# Nanobody variants against a BrnT family toxin

The site on this bacterial BrnT family toxin posed a mixed chemical problem. Aromatic and aliphatic side chains lay beside charged residues and exposed backbone, so a binder had to cover a greasy surface while accommodating polar groups that are costly to remove from water. Variants of a nanobody (VHH) were compared at this site, each built on the best design so far, termed the current lead. All structures were modelled, and the effects on binding are computed estimates that have not been tested by experiment.

Target sequence: MIIDYDPNKSARNEQERGLPFTAAECFDWDGAVFSEDTRNDYPERRFIGLGKIGERVHVVCFTPITDGIRVISLRKANAREVRSYENATHE

Starting nanobody: QLQLVESGGGLVQAGGSMRLSCAASKNIFFYVMGWHRQAPGKQRELVAKIILTDTDYADSVKGRFTISRDNTKNTVYLQMNSLKVEDTAVYYCAAYSMRTDTEYWGQGTQVTVSS

Residues are numbered sequentially along each chain, not by an antibody scheme. In the starting model, all three binding loops (CDRs) met the toxin. In CDR1, Asn27 hydrogen-bonded to the target backbone, while Phe29 and Phe30 lay against a largely aromatic patch. In CDR2, Leu52 touched target Pro64, and Thr53 met target Arg45 and Phe47. In CDR3, Met98 made a backbone hydrogen bond with target Met1, and Arg99 paired with target Asp30.

## Trial 1: F29V+R99V

With F29V+R99V, the modelled interaction was weaker than in the starting design. Binder Phe29 had rested against target Phe34, Phe47 and Phe62, while binder Arg99 had contacted target Trp29 and formed a salt bridge with Asp30. Valine offers neither a ring nor a charge, and the variant could not be placed reliably on the toxin. Either loss may have been responsible, and the starting design remained the current lead.

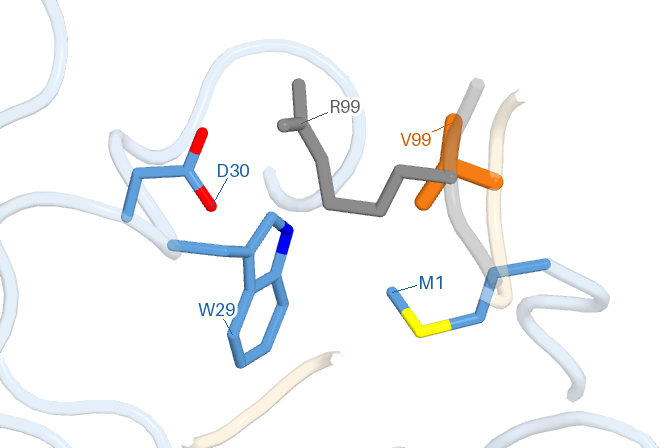
R99V is overlaid on the earlier design's pose, with the old side chain in gray, the new one in orange and target Met1, Trp29 and Asp30 in blue. Only one of the repeated predictions is pictured each time, with dashes for its possible hydrogen bonds; the description keeps to bonds found in a majority of the models.

## Trial 2: F29V+F30M

The calculation disfavored F29V+F30M. In the current lead, Phe30 touched target Met1, Trp29, Phe34, Phe62 and Ile69, extending the nonpolar surface covered by its neighbor Phe29. With both CDR1 rings replaced, the model found no dependable binding orientation. The effects of the two mutations could not be separated, and the pair was dropped.

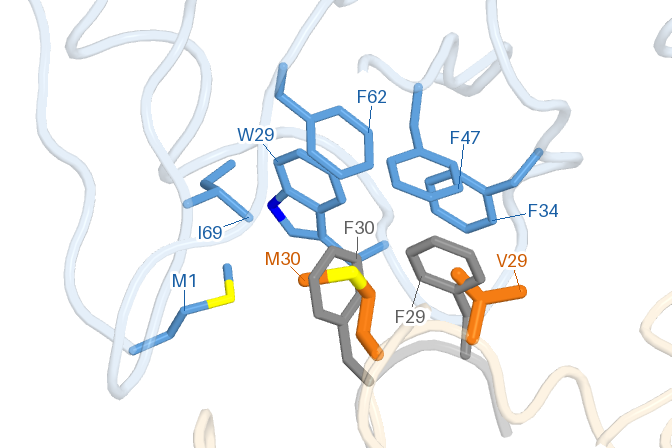
F29V+F30M is shown with target Met1, Trp29, Phe34, Phe47, Phe62 and Ile69.

## Trial 3: F30A

Predicted affinity decreased with F30A, which was not kept. Alanine left only a methyl group where binder Phe30 had reached the patch around target Trp29 and Phe34. The resulting complex was too uncertain to assign contacts, but the outcome suggested that this position needed enough nonpolar bulk to cover the patch.

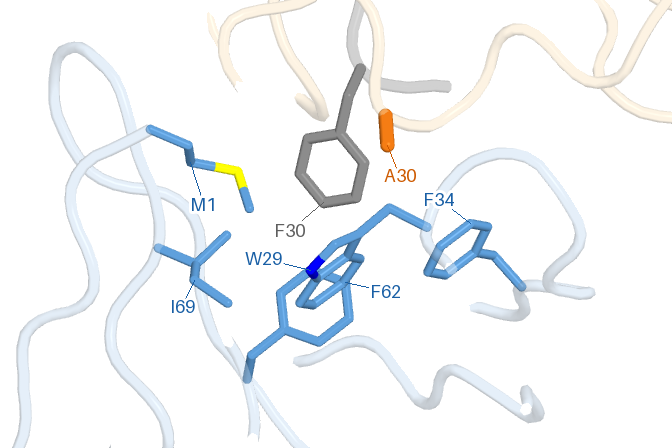
F30A is shown among target Met1, Trp29, Phe34, Phe62 and Ile69.

## Trial 4: K26R+E103L

K26R+E103L was predicted to be neutral. In CDR1, Lys26 had only grazed target Asp30, whereas arginine formed a salt bridge with it. Position 103 in CDR3 made no persistent contact as either glutamate or leucine. The new bridge brought no evident gain, perhaps because the cost of desolvating the charges offset their attraction. The current lead was unchanged.

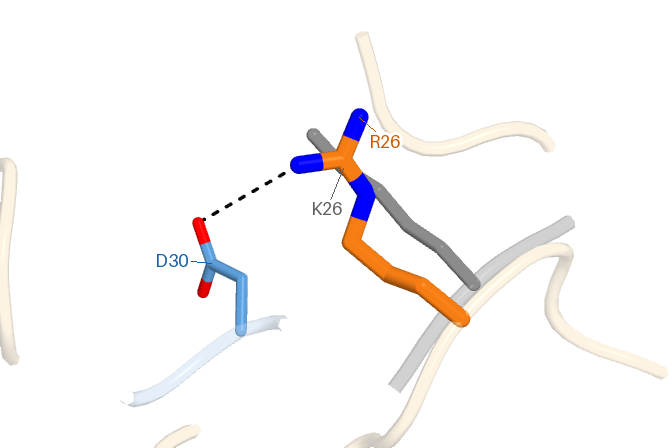
K26R is shown beside target Asp30.

## Trial 5: Y31W

Y31W left predicted affinity about the same. Tyrosine and tryptophan at this CDR1 position both made only marginal contact with target Asp30. The larger ring apparently found no additional surface to cover, and it was not retained.

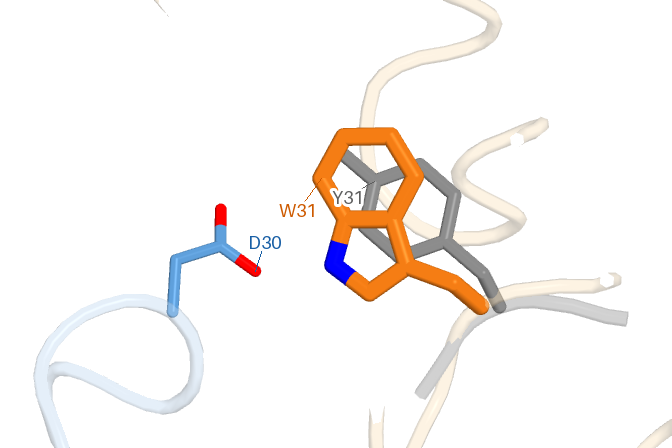
Y31W is shown with target Asp30.

## Trial 6: I51W+L52I

With I51W+L52I, the modelled interaction became much stronger. In CDR2, Ile51 had made no lasting contact, but tryptophan lay against target Gly68 and hydrogen-bonded to the backbone at Ile65 and Gly68. An indole plausibly suited this spot because it combines an NH donor with a flat face that can approach glycine closely. Binder Ile52 kept the contact with target Pro64 and added Phe47.

Elsewhere, binder Asp54 reached target Pro64 and binder Met98 reached target Asp67, while binder Asn27 lost its hydrogen bonds to the backbone of target Trp29 and Asp30. This trial alone did not apportion the gain between the mutations. Both were carried forward in the new current lead.

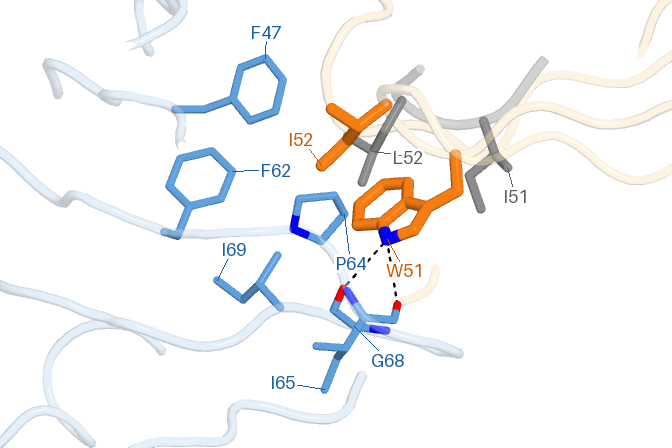
I51W+L52I is shown with target Phe47, Phe62, Pro64, Ile65, Gly68 and Ile69.

## Trial 7: I52L+D54L

The calculation neither favored nor disfavored I52L+D54L. Binder Leu52 kept target Pro64 but traded Phe47 for Phe62, which binder Phe29 no longer touched. Further along CDR2, Leu54 added target Ile65 to the Pro64 contact made by aspartate. These changes may have been individually small or may have cancelled, and neither mutation was adopted.

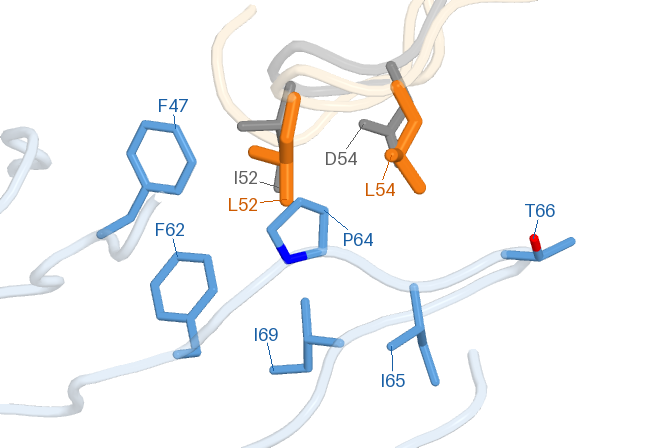
I52L+D54L is shown with target Phe47, Phe62, Pro64, Ile65, Thr66 and Ile69.

## Trial 8: F30G+Y31M

The F30G+Y31M variant was far less likely to bind, by the model, and was discarded. Glycine removed the binder side chain that had covered target Met1, Trp29, Phe34 and Ile69, and may also have loosened CDR1. Binder Tyr31 had merely brushed target Asp30, making F30G the likelier cause. No trustworthy arrangement of the complex emerged to support that reading directly.

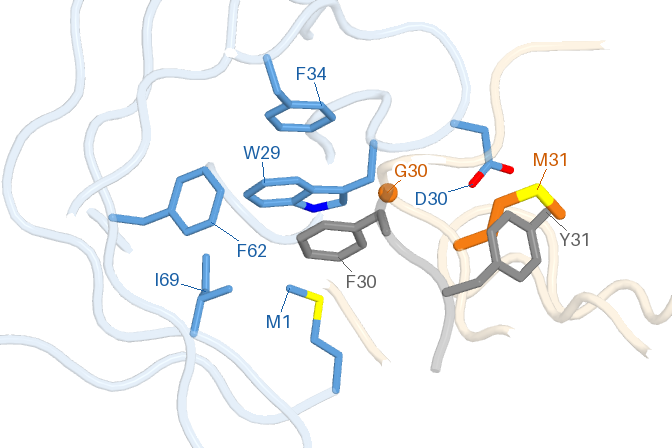
F30G+Y31M is shown with target Met1, Trp29, Asp30, Phe34, Phe62 and Ile69.

## Trial 9: I52Y+R99L

I52Y+R99L sharply decreased predicted affinity. Binder Ile52 had sat against target Phe47 and Pro64, where tyrosine may have been too large. Binder Arg99 had contacted target Met1 and Trp29 and paired with Asp30, a salt bridge that leucine cannot form. The variant's placement was uncertain, so both explanations remained tentative. The current lead stood.

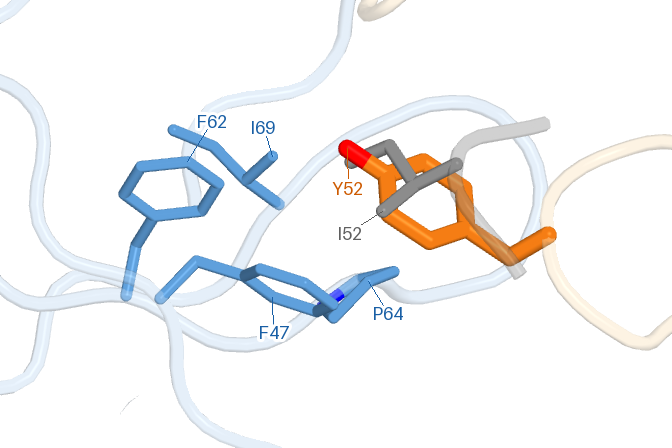
I52Y is shown near target Phe47, Phe62, Pro64 and Ile69.

## Trial 10: W51T

W51T was predicted to be strongly deleterious. Threonine made no sustained contact, forfeiting the indole's interactions with target Ile65 and Gly68. Within CDR2, Thr53 also lost target Arg45 and Phe47, and Asp54 lost target Pro64. Binder Asn27 regained its hydrogen bonds to target Trp29 and Asp30, and binder Ile52 gained a backbone hydrogen bond to target Arg45, but these did not compensate. This single mutation suggested that Trp51 both anchored the binder and positioned its loop, and tryptophan was retained.

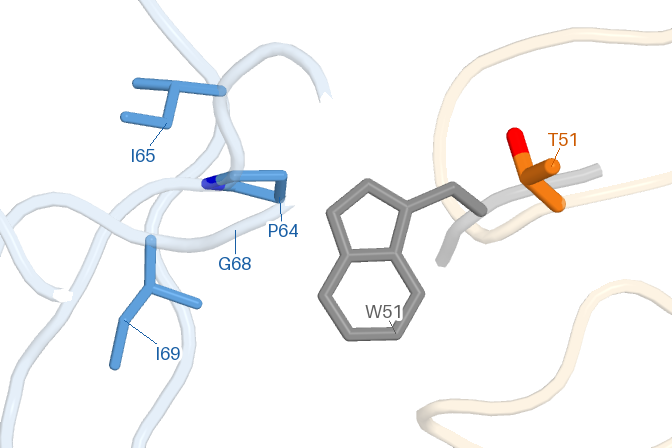
W51T is shown with target Pro64, Ile65, Gly68 and Ile69.

## Trial 11: F30L+R99K

F30L+R99K made the modelled interaction much weaker. Binder Leu30 still touched target Met1 and Trp29 but lost Phe34 and Ile69. Binder Lys99 kept the positive charge yet only skimmed target Met1, Trp29 and Asp30, without a salt bridge. Binder Asn27 gained contact with target Phe34, while binder Asp54 lost target Pro64. Both mutations were chemically conservative, but each position lost contacts, and neither change was kept.

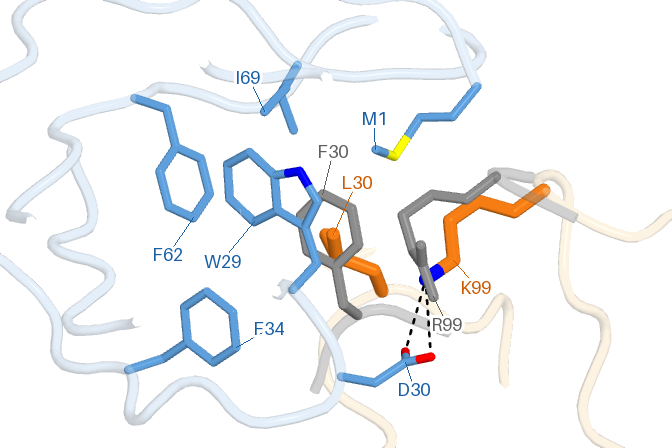
F30L+R99K is shown with target Met1, Trp29, Asp30, Phe34, Phe62 and Ile69.

## Trial 12: F29Y+M98G

F29Y+M98G was heavily disfavored by the calculation. Tyrosine added a hydroxyl where binder Phe29 had met target Phe34, Phe47 and Phe62, an environment probably ill-suited to a polar group. Binder Met98 had contacted target Met1 and Asp67. Glycine could in principle preserve its backbone hydrogen bond, but offers no side chain and adds flexibility. The model settled on no reliable complex, leaving the cause unresolved and the current lead in place.

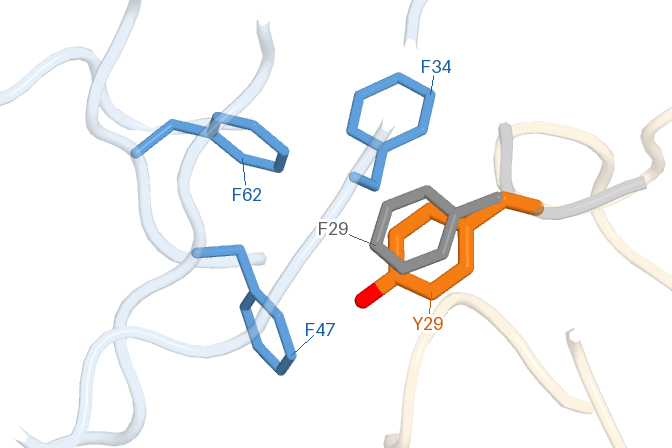
F29Y is overlaid on the earlier design's pose beside target Phe34, Phe47 and Phe62.

## Trial 13: Y31L+I52L

With Y31L+I52L, predicted affinity decreased. Binder Leu31 lost tyrosine's faint contact with target Asp30. Binder Leu52 retained target Phe47 and Pro64 and added Phe62, which binder Phe29 again lost. That exchange had also occurred in the neutral trial 7, so the contacts did not clearly explain the decline. The pair was set aside.

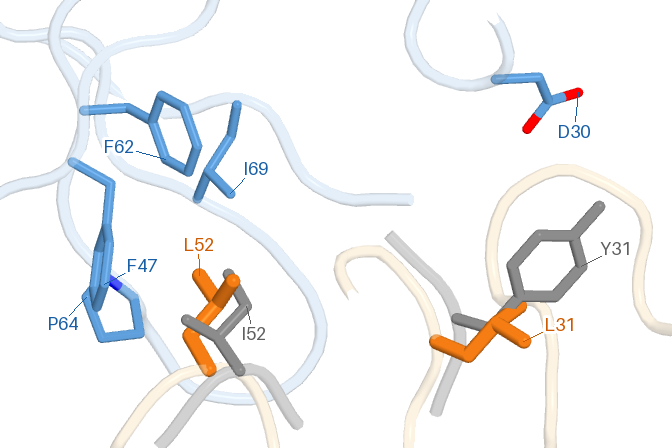
Y31L+I52L is shown with target Asp30, Phe47, Phe62, Pro64 and Ile69.

## Trial 14: F30M

F30M was predicted to be beneficial and entered the current lead. Like phenylalanine, binder Met30 contacted target Met1, Trp29 and Phe34, but it reached Phe62 instead of Ile69. Binder Trp51 also gained contact with target Met1. A long, flexible side chain may have fitted this patch better than a rigid ring. The same mutation had been part of a disfavored variant in trial 2, but that design also carried F29V and lacked I51W+L52I.

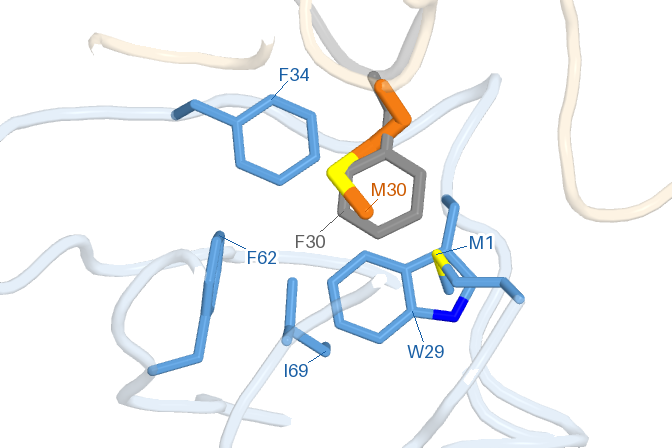
F30M is shown among target Met1, Trp29, Phe34, Phe62 and Ile69.

## Trial 15: F29Y+W51H

F29Y+W51H made the nanobody much less likely to bind, by the model. Histidine can donate a hydrogen bond, but its smaller ring may not have spanned target Met1, Ile65 and Gly68 as binder Trp51 did. At binder position 29, tyrosine again added polarity facing the target's phenylalanine cluster. The variant had no well-defined binding geometry, neither mutation could be singled out, and both were dropped.

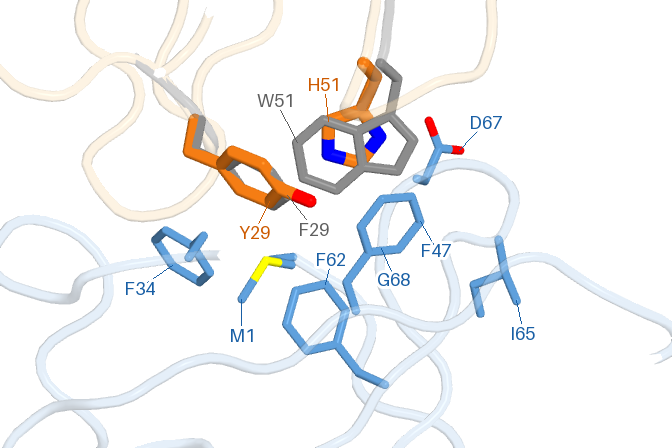
F29Y+W51H is shown with target Met1, Phe34, Phe47, Phe62, Ile65, Asp67 and Gly68.

## Trial 16: Y31L+W51Q

Y31L+W51Q greatly weakened the modelled interaction and was not carried forward. Binder Gln51 made only glancing contact with target Ile65, Asp67 and Gly68, without tryptophan's hydrogen bonds. Binder Leu31 no longer reached target Asp30, and binder Asp54 lost target Pro64. A donor on a flexible side chain seemed a poor substitute for the indole, although Y31L may have contributed.

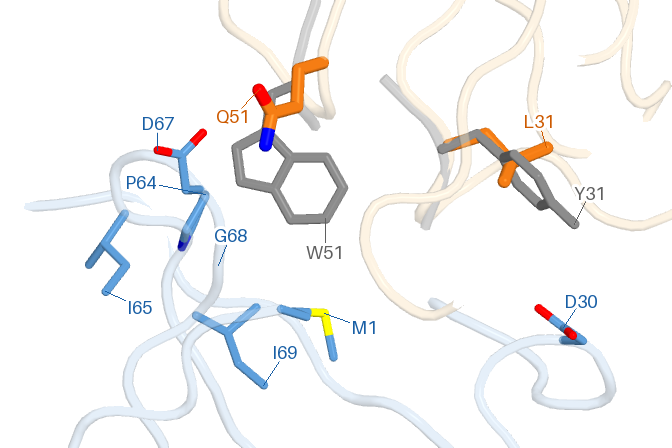
Y31L+W51Q is shown with target Met1, Asp30, Pro64, Ile65, Asp67, Gly68 and Ile69.

## Trial 17: K26R+W51I

For K26R+W51I, predicted affinity fell steeply. Binder Arg26 touched target Asp30, whereas lysine had made no stable contact in the current lead. Binder Ile51, however, lost tryptophan's hold on target Met1, Ile65 and Gly68, and binder Asp54 again left target Pro64. Because K26R had belonged to a neutral pair in trial 4, W51I was the probable cause, suggesting that hydrophobicity alone was insufficient there. Neither mutation was kept.

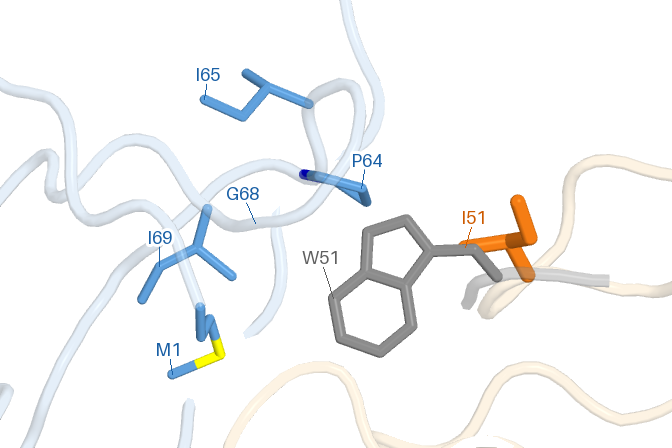
W51I is shown with target Met1, Pro64, Ile65, Gly68 and Ile69.

## Trial 18: D54A+R99K

D54A+R99K was predicted to be deleterious, leaving the current lead unchanged. Binder Ala54 did not reach target Pro64, binder Lys99 lost arginine's contacts with target Met1, Trp29 and Asp30, and binder Met30 lost target Phe62. As in trial 11, lysine did not reproduce the salt bridge, possibly because it lacks arginine's reach and flat guanidinium group. Its share of the decline was not isolated.

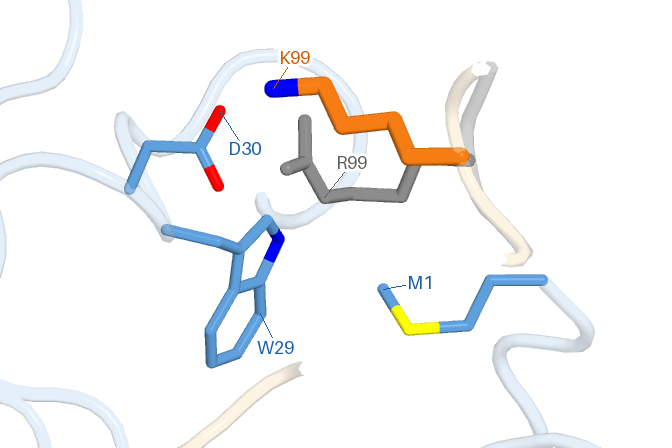
R99K is shown beside target Met1, Trp29 and Asp30.

## Trial 19: D54I+M98L

D54I+M98L was favored by the calculation, and the variant became the current lead. Binder Ile54 kept target Pro64 and added Ile65, replacing a charge with a nonpolar group beside nonpolar residues. Binder Leu98 preserved methionine's backbone hydrogen bond with target Met1 and its contacts with Met1 and Asp67, while binder Met30 lost target Phe62. The added contact may have helped, but Leu54 had made it too in the neutral trial 7, so neither mutation could be credited alone.

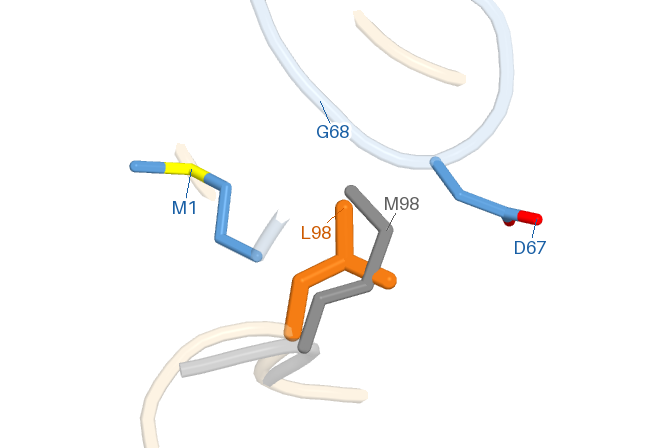
M98L is shown with target Met1, Asp67 and Gly68.

## The final design and what the target favored

The best design overall came from trial 19 and carried F30M+I51W+L52I+D54I+M98L. Its predicted binding was far stronger than that of the start, and its interface was modelled with confidence.

Final nanobody: QLQLVESGGGLVQAGGSMRLSCAASKNIFMYVMGWHRQAPGKQRELVAKIWITITDYADSVKGRFTISRDNTKNTVYLQMNSLKVEDTAVYYCAAYSLRTDTEYWGQGTQVTVSS

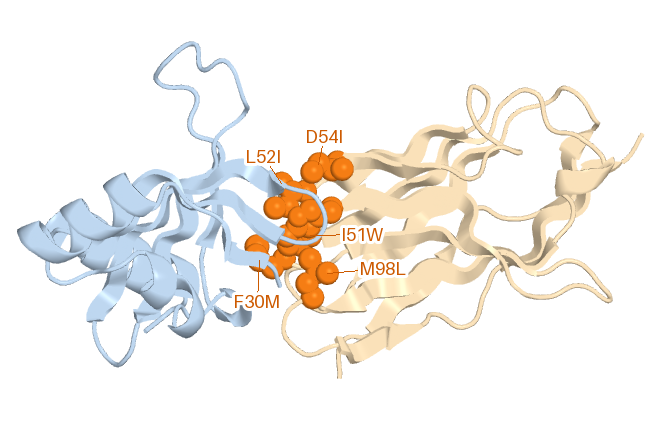
The whole final complex is shown with the target in pale blue, the binder in pale orange and side chains that differ from the start as orange spheres.

The predictions most clearly favored tryptophan at binder position 51, lying against target Met1 and Gly68 and hydrogen-bonding to the backbone at Ile65 and Gly68. In CDR1, they favored Phe29 against the target's phenylalanine cluster and a sizeable nonpolar residue at position 30, with methionine ahead of phenylalanine in the Trp51 background. Binder isoleucines at 52 and 54 covered the surface around target Pro64, while binder Thr53 met target Arg45 and Phe47. In CDR3, the preferred designs had leucine or methionine at 98, bonded through the backbone to target Met1, and Arg99 paired with target Asp30. Changes at binder positions 26, 31 and 103 offered no evident benefit.

The calculations argued against replacing binder Trp51 with a smaller residue or cutting position 30 down to alanine. They also disfavored variants with valine or tyrosine at 29, glycine or leucine at 30, leucine or methionine at 31, tyrosine at 52, alanine at 54, glycine at 98 or any tested replacement for Arg99, although these appeared only in paired mutations. Overall, the models favored closely fitted nonpolar side chains, with an indole to engage the target's exposed backbone and an arginine to meet its aspartate.